Engineer: How does a small protein hold on to a helical surface where greasy side chains lie among charged ones, many of them acidic? That is the problem at this site on a hemerythrin family protein from Desulfovibrionaceae.

The target sequence is: MIAWDESLAVGVTEIDEQHQAIIRLINDLAARQGQAEEADAAKALAFLRAYLHDHFDLETELMLDLGYPELDAHRQQHELFANHVIFFEIEKEFGVVSEQMLADILVFLKEWFISHITQEDKALGEFVRVQAMSG

The starting minibinder, 67 residues long, is: MTKKEKLKLARKLAKKEFPAIYKGGVAFALELAKEDKSIEISEKPFYEGVEEAARKIALNRQLALLN

Structure prediction before any mutation:
């Protein structure tokens, strides 16, 4: 279980709200381990595609509006994440949906998402705050 | 059949199944990318990732069949 606390906040309200939503997904999936069905993996992947598309668009729009110098590197991290979601979609479509697949999704989400918000998104949040002070 | 023998057979059978899963996976991802512009398909890391996914899928399918 991942509990939200202010150490995870990047300091941009809409981004922090969306990060809290994905943490709830991670916790919901973790609560389903040992009871997982094909529908649980399908729901998680559908949520991830829809939610993270909107989330990455919000961050891209913000980075473009501010002229964020690390835009390309940040978007490359988003692209790699989106690719992994698609790899899980392929596994769901052509493979065997199992407890291991749900566990793999959870490990990926925990490792990638926490790293992303504590590194790349925090750097963006700091840039936003510095730009607001400079403006 | 021992666990080691099952794995060896599953790997052999998976090699035969892999090409169809890879081609299907690429086609599936390209269709999905038409609807979701956050998906960029033209990069080498993507195709390498689909290859890795297809190898995993093929092996897991054969292991399931041999259980």
């Amino acid at each position: 279980m991942i509990a939200w606390d202010e150490s995870l906040a990047v300091g941009v309200t809409e981004i922090d709200e969306q990060h809290q939503a994905i943490i709830r997904l991670i916790n919901d999936l973790a609560a389903r381990q040992g009871q997982a069905e094909e529908a649980d993996a399908a729901k998680a992947l559908a949520f991830l595609r829809a939610y993270l598309h909107d989330h990455f668009d919000l961050e891209t729009e913000l980075m473009l509006d501010l002229g964020y110098p690390e835009l390309d590197a940040h978007r490359q991290q988003h692209e790699l994440f989106a690719n992994h979601v698609i790899f899980f979609e392929i596994e769901k479509e052509f493979g065997v949906v199992s407890e291991q697949m749900l566990a793999d999704i959870l490990v990926f989400l925990k490792e990638w998402f926490i790293s992303h918000i504590t590194q790349e998104d925090k750097a963006l949040g700091e840039f936003v705050r510095v730009q607001a002070m400079s403006g | 059949m021992t666990k080691k023998e099952k794995l060896k057979l599953a790997r052999k059978l998976a090699k035969k199944e892999f090409p169809a899963i890879y081609k299907g996976g690429v086609a599936f991802a390209l269709e999905l990318a038409k609807e979701d512009k956050s998906i960029e398909i033209s990069e080498k890391p993507f195709y390498e990732g689909v290859e890795e996914a297809a190898r995993k899928i093929a092996l897991n399918r054969q292991l399931a069949l041999l259980n």

Analyst: The structures and outcomes here all come from prediction, so they are plausible estimates and not measurements. The binder meets the target with two helices and the loop between them. Each variant is compared with the current lead, the best design so far, and its mutations are kept only if it ranks better.

Engineer: What does Ile57Val do, in the binder's second helix?

Analyst: It ranks about the same. Ile57 lies against the target's Ile90, Glu91, Phe94 and Gly95. Valine, one carbon smaller, loses only Ile90, while binder Ala53 picks up target Phe87. The changes may offset each other, and isoleucine stays.

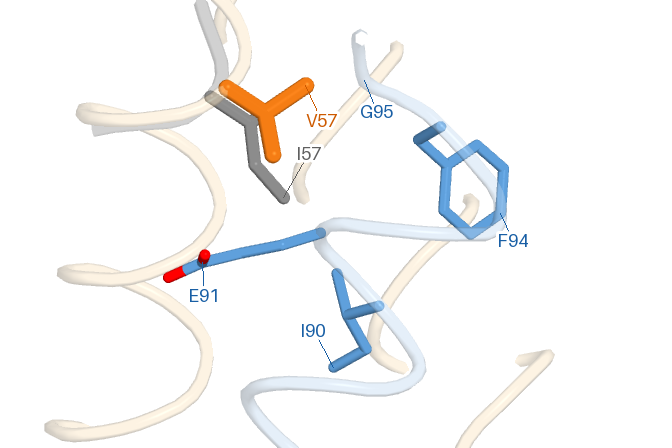
Ile57Val, with the old side chain gray, the new one orange, and target Ile90, Glu91, Phe94 and Gly95 blue. Each close-up shows one of several predicted models, with close polar atoms joined by dashes; the discussion ignores those that don't recur across predictions.

Engineer: And Phe46Met, in the same helix?

Analyst: That variant ranks worse. Phe46 rests on the target's Asn83, Ile86 and Phe87, and with methionine the binder cannot be placed reliably. A flexible chain may be a poor substitute for a broad, rigid ring on this patch.

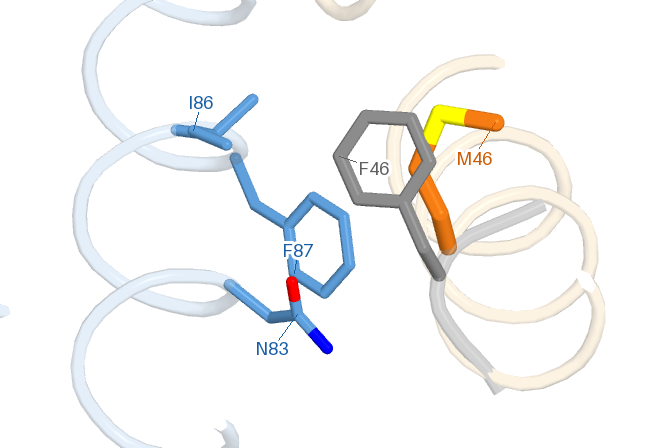
Phe46Met beside target Asn83, Ile86 and Phe87.

Engineer: What about reversing a charge in the loop with Glu40Lys?

Analyst: The ranking is essentially unchanged. Binder Glu40 sits close to the similarly charged target Glu79, and lysine turns that encounter into a salt bridge. The contacts don't explain why this brings no gain, though charge pairs exposed to water are often worth little.

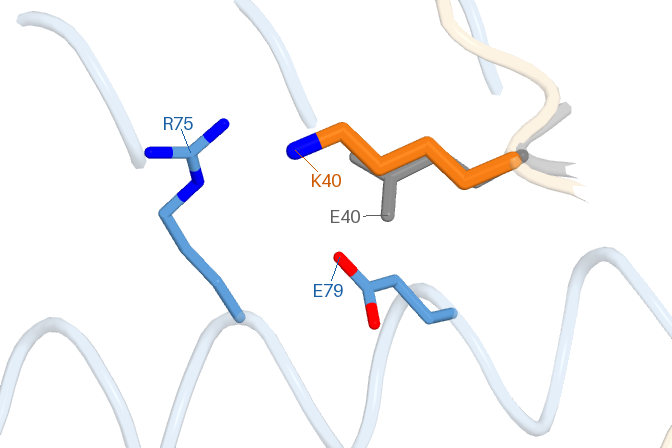
Glu40Lys with target Arg75 and Glu79.

Engineer: How does Arg61Trp fare, late in the second helix?

Analyst: It comes out far behind in the prediction. Arg61 hydrogen-bonds to the backbone of target Phe94 and touches Gly95. The tryptophan variant has no dependable bound structure, so I can only infer that a bulky ring cannot replace arginine's long, polar reach.

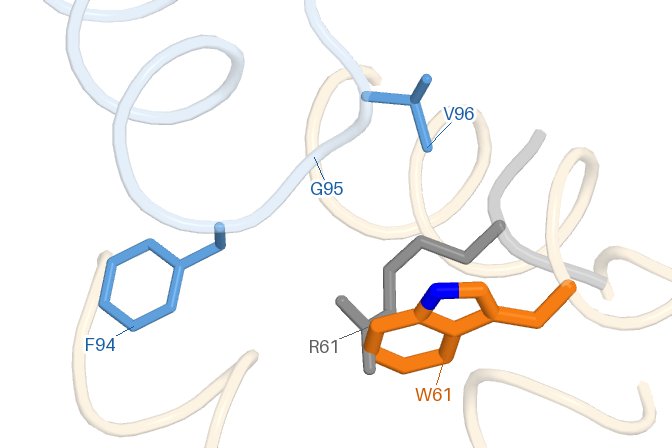
Arg61Trp laid onto the earlier design's pose, near target Phe94, Gly95 and Val96.

Engineer: In the first helix, what happens with Leu32Tyr?

Analyst: It is predicted to bind far more weakly. Leucine fits against the target's Ile86 and Glu89, whereas tyrosine leaves the binder's position uncertain. Its longer, flatter side chain and polar tip probably suit that space poorly.

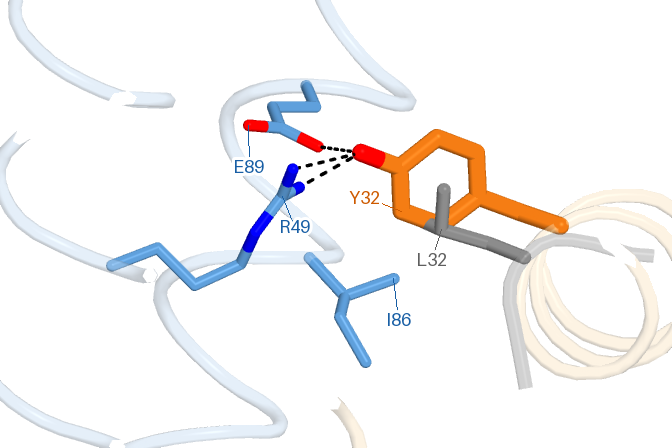
Leu32Tyr among target Arg49, Ile86 and Glu89.

Engineer: And Asp36Phe, in the loop?

Analyst: This ranks better and becomes the current lead. Aspartate only grazes target Arg49 and His53, while phenylalanine settles against Arg49, Leu52 and Ile86, plausibly burying more nonpolar surface. Nearby, binder Glu35 gains a salt bridge to target Arg49, Ser38 a hydrogen bond to target Asp57, and Ala29 a contact with target Ile90. Binder Glu40 no longer crowds target Glu79, although Ile39 and Phe46 lose touch with target Ile86 and Phe87, respectively.

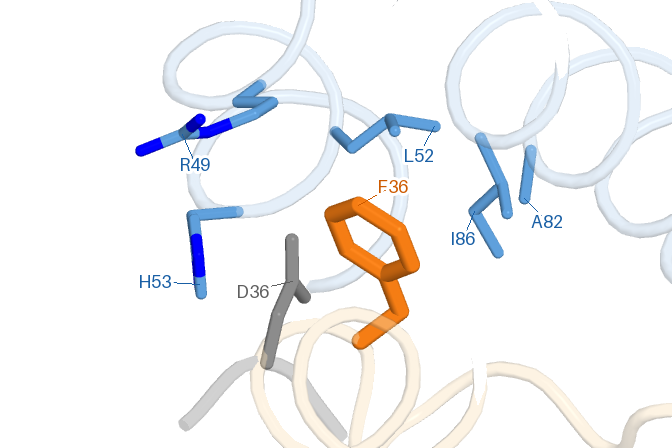
Asp36Phe with target Arg49, Leu52, His53, Ala82 and Ile86.

Engineer: With Phe36 in place, what does the loop mutation Ser42Lys do?

Analyst: It comes out level, so serine stays. Ser42 hydrogen-bonds to target Glu79 through both backbone and side chain. Lysine makes a salt bridge there instead, and binder Ile39 slips off target Ala82. It looks like an even trade of polar interactions.

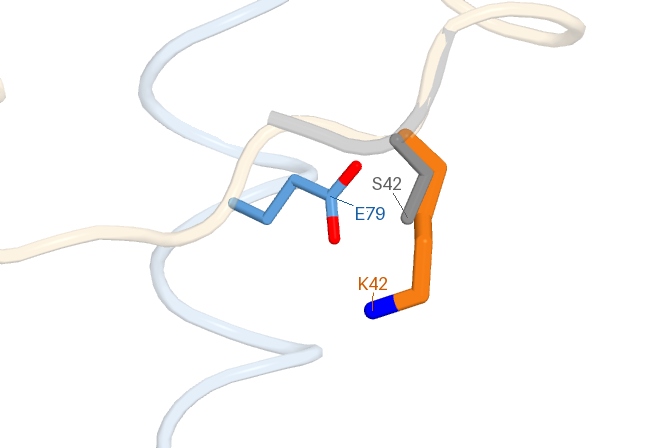
Ser42Lys next to target Glu79.

Engineer: What about Val50Trp, in the second helix?

Analyst: The prediction puts it behind. Tryptophan touches the same target residues as valine, Phe87 and Ile90, but its bulk seems to disturb the neighbors. Binder Phe46 shifts from target Ile86 to Phe87 and Ile90, Ala29 leaves target Ile90, and Ser42 loses a hydrogen bond to target Glu79.

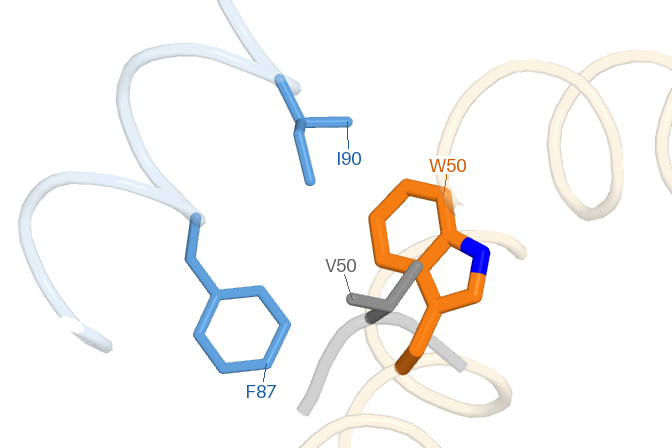
Val50Trp against target Phe87 and Ile90.

Engineer: And Gly25Ala, in the first helix?

Analyst: It is predicted to bind more tightly, so Ala25 joins Phe36 in the current lead. Glycine hardly reaches target Ile90 and Phe94, while the added methyl group rests on Ile90. Alanine also favors a helix more than glycine does, which may contribute.

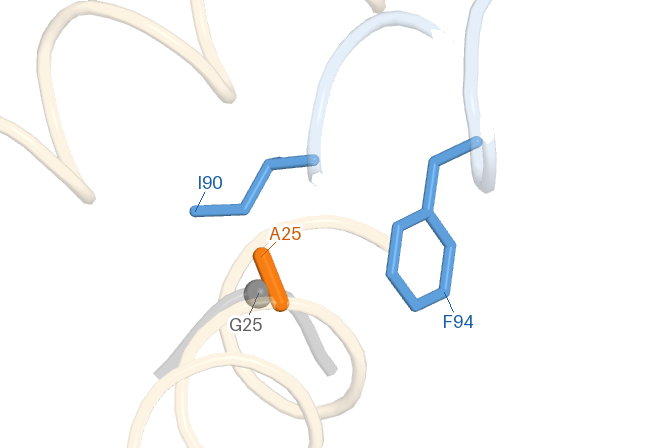
Gly25Ala facing target Ile90 and Phe94.

Engineer: Back in the loop, how does Glu40Asp compare?

Analyst: There is no real difference in rank, and glutamate remains. In this design, either acid makes only glancing contact with target Arg75 and Glu79, so shortening the side chain presumably changes little.

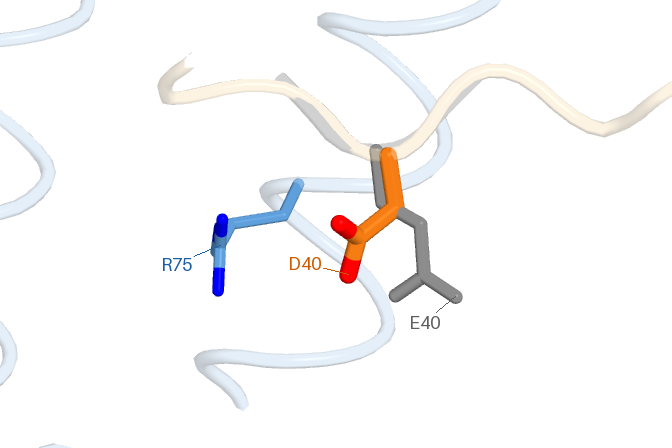
Glu40Asp near target Arg75.

Engineer: What does Val50Ala do?

Analyst: It ranks worse. Valine's branched side chain lies on target Phe87 and Ile90, and alanine scarcely reaches them. With tryptophan also behind, this position appears to favor a nonpolar residue of intermediate size.

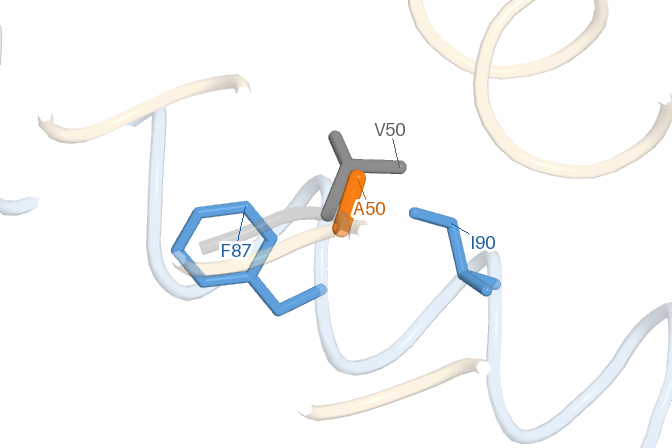
Val50Ala with target Phe87 and Ile90.

Engineer: And Glu35Tyr, at the end of the first helix?

Analyst: Predicted binding is far weaker. Glu35 forms a salt bridge with target Arg49, which neutral tyrosine cannot make. Losing that pairing is a likely cause, but the variant's modelled complex is too uncertain to separate it from the effect of added bulk.

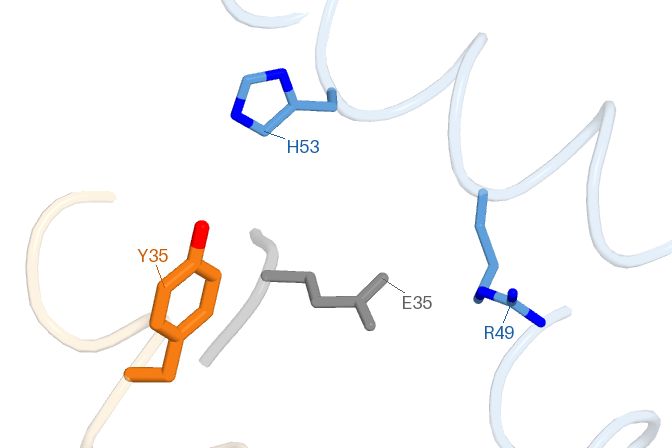
Glu35Tyr laid onto the earlier design's pose, beside target Arg49 and His53.

Engineer: What happens when Val50Trp and Lys56Arg come together in the second helix?

Analyst: The pair ranks far worse. Trp50 keeps target Ile90 and hydrogen-bonds to Asn83, but gives up Phe87. Lys56 pairs with both target Glu91 and Asp104, whereas arginine holds only Glu91. Binder Ala29 also loses target Ile90. Val50Trp alone falls behind on an earlier lead, so it probably contributes, but the arginine's share is unknown.

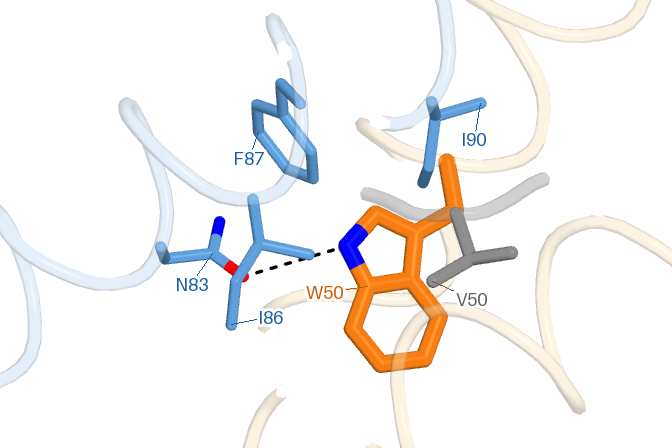
Val50Trp among target Asn83, Ile86, Phe87 and Ile90.

Engineer: How about Ala29Leu, in the first helix?

Analyst: It falls far behind in the prediction. Alanine touches target Ile90, while leucine meets Ile86 instead. The binder's Leu32, Phe36 and Ile39 lose their respective contacts with target Glu89, Ile86 and Phe56. The larger side chain may wedge the surfaces apart.

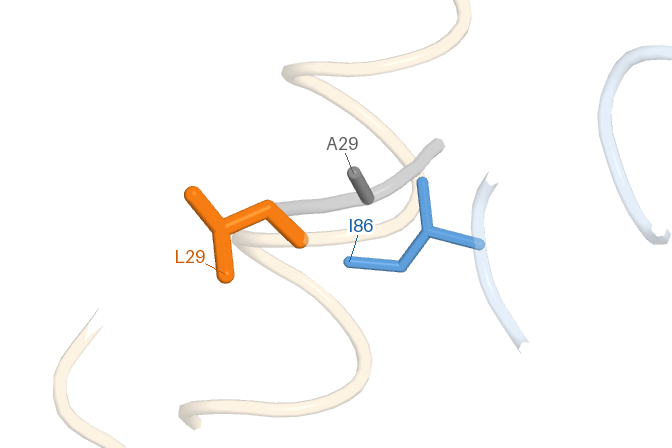
Ala29Leu by target Ile86, with the old binder laid onto the new pose.

Engineer: And Gly24Asn, earlier in that helix?

Analyst: It ranks on a par with the current lead, which keeps glycine. Asparagine lies against target Phe94, which glycine only brushes. A polar amide on a nonpolar ring may offer too little to matter.

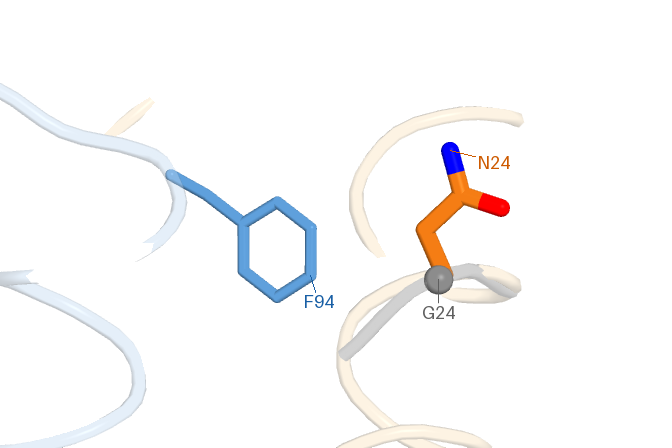
Gly24Asn beside target Phe94.

Engineer: What about Ile41Phe in the loop, together with Gly49Tyr in the second helix?

Analyst: That variant comes out ahead in the prediction, and both mutations are carried forward. Ile41 is only marginally in contact with the target, but Phe41 lies on its Ala82, Asn83 and Ile86. Tyr49 covers target Asn83, His84 and Phe87, where glycine merely skirts Phe87. Binder Glu52 and Ala53 also gain target Phe87, and Ala53 gains Ile90, while Ala29 loses target Ile90 and Ile57 loses target Glu91. Broader coverage of the target helix probably helps, but neither mutation can be credited alone.

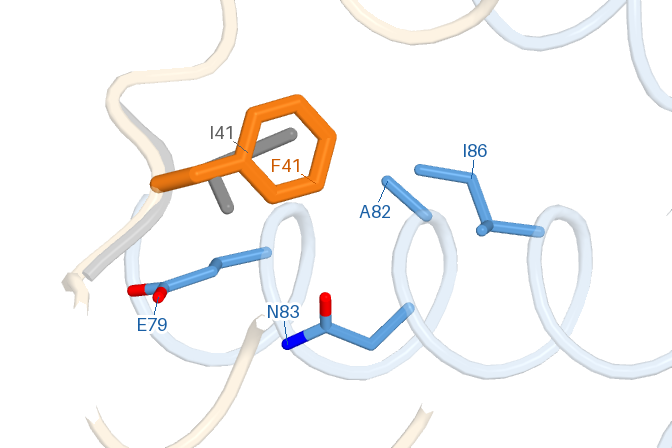
Ile41Phe with target Glu79, Ala82, Asn83 and Ile86.

Engineer: From there, how do Ser42Lys and Tyr49Lys fare together?

Analyst: They rank about even with the current lead, so neither is kept. Lys42 retains the backbone hydrogen bond to target Glu79 and replaces serine's side-chain bond with packing and a salt bridge. Lys49 loses target His84 but still lies along Asn83 and Phe87. Position 49 may therefore not need a ring, although the two mutations could mask each other.

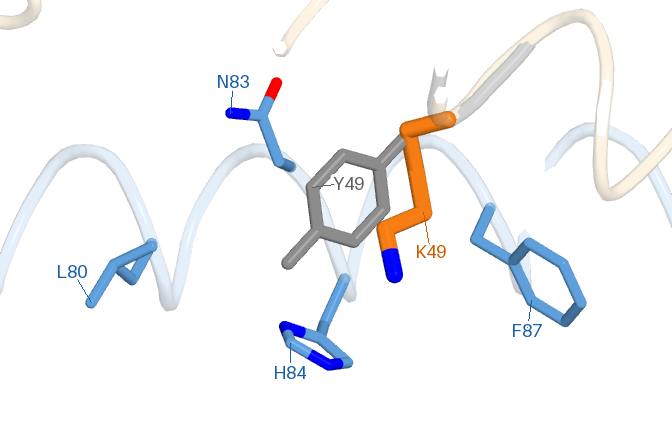
Tyr49Lys near target Leu80, Asn83, His84 and Phe87.

Engineer: What does Ala29Leu do with Phe41 and Tyr49 present?

Analyst: It ranks far worse here too. Ala29 now only skims target Ile86 and Ile90, yet with leucine no reliable bound arrangement emerges. A residue with little contact may still have no room to grow.

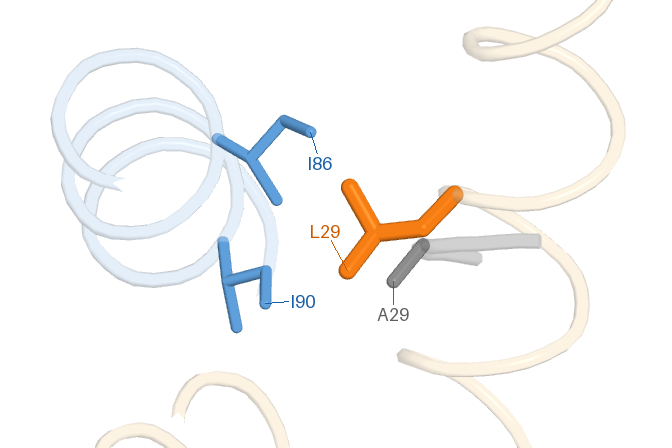
Ala29Leu beside target Ile86 and Ile90.

Engineer: Which design is best overall?

Analyst: The one carrying Gly25Ala, Asp36Phe, Ile41Phe and Gly49Tyr. It ranks far better than the start, and its interface is predicted with confidence.

Its sequence is: MTKKEKLKLARKLAKKEFPAIYKGAVAFALELAKEFKSIEFSEKPFYEYVEEAARKIALNRQLALLN

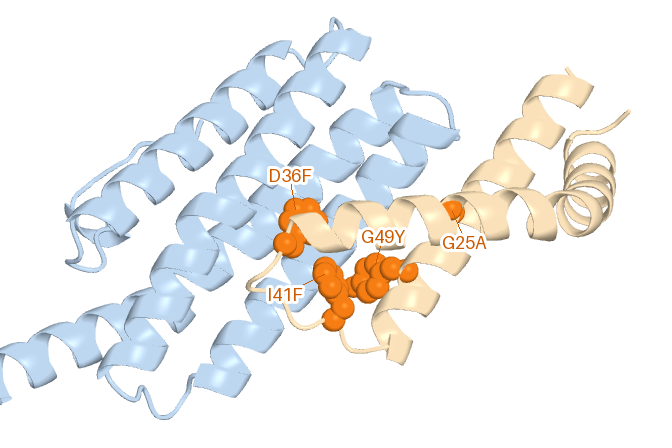
The whole final complex, with the target pale blue, the binder pale orange, and side chains that differ from the start as orange spheres.

Engineer: So what does this target want from a binder?

Analyst: The predictions favor close nonpolar cover over the target's Ile86, Phe87, Ile90 and Phe94. On the binder, that means phenylalanine at 36 and 46, leucine at 32, a mid-sized valine at 50, and alanine at 25 and 29, with Phe28 and Ile57 completing the modelled patch. Phe41 and Tyr49 are favored as a pair, though lysine may serve at 49.

Around that patch, the predictions favor keeping binder Glu35 opposite target Arg49 and binder Arg61 on the backbone of target Phe94. Binder Lys56 bridges target Glu91 and Asp104, but its importance is not isolated. The charge changes facing target Glu79 bring no predicted gain. What to avoid is extra bulk at binder positions 29, 32 and 50, trimming Val50 to alanine, exchanging the Phe46 ring for methionine, and putting aromatics in place of Glu35 or Arg61.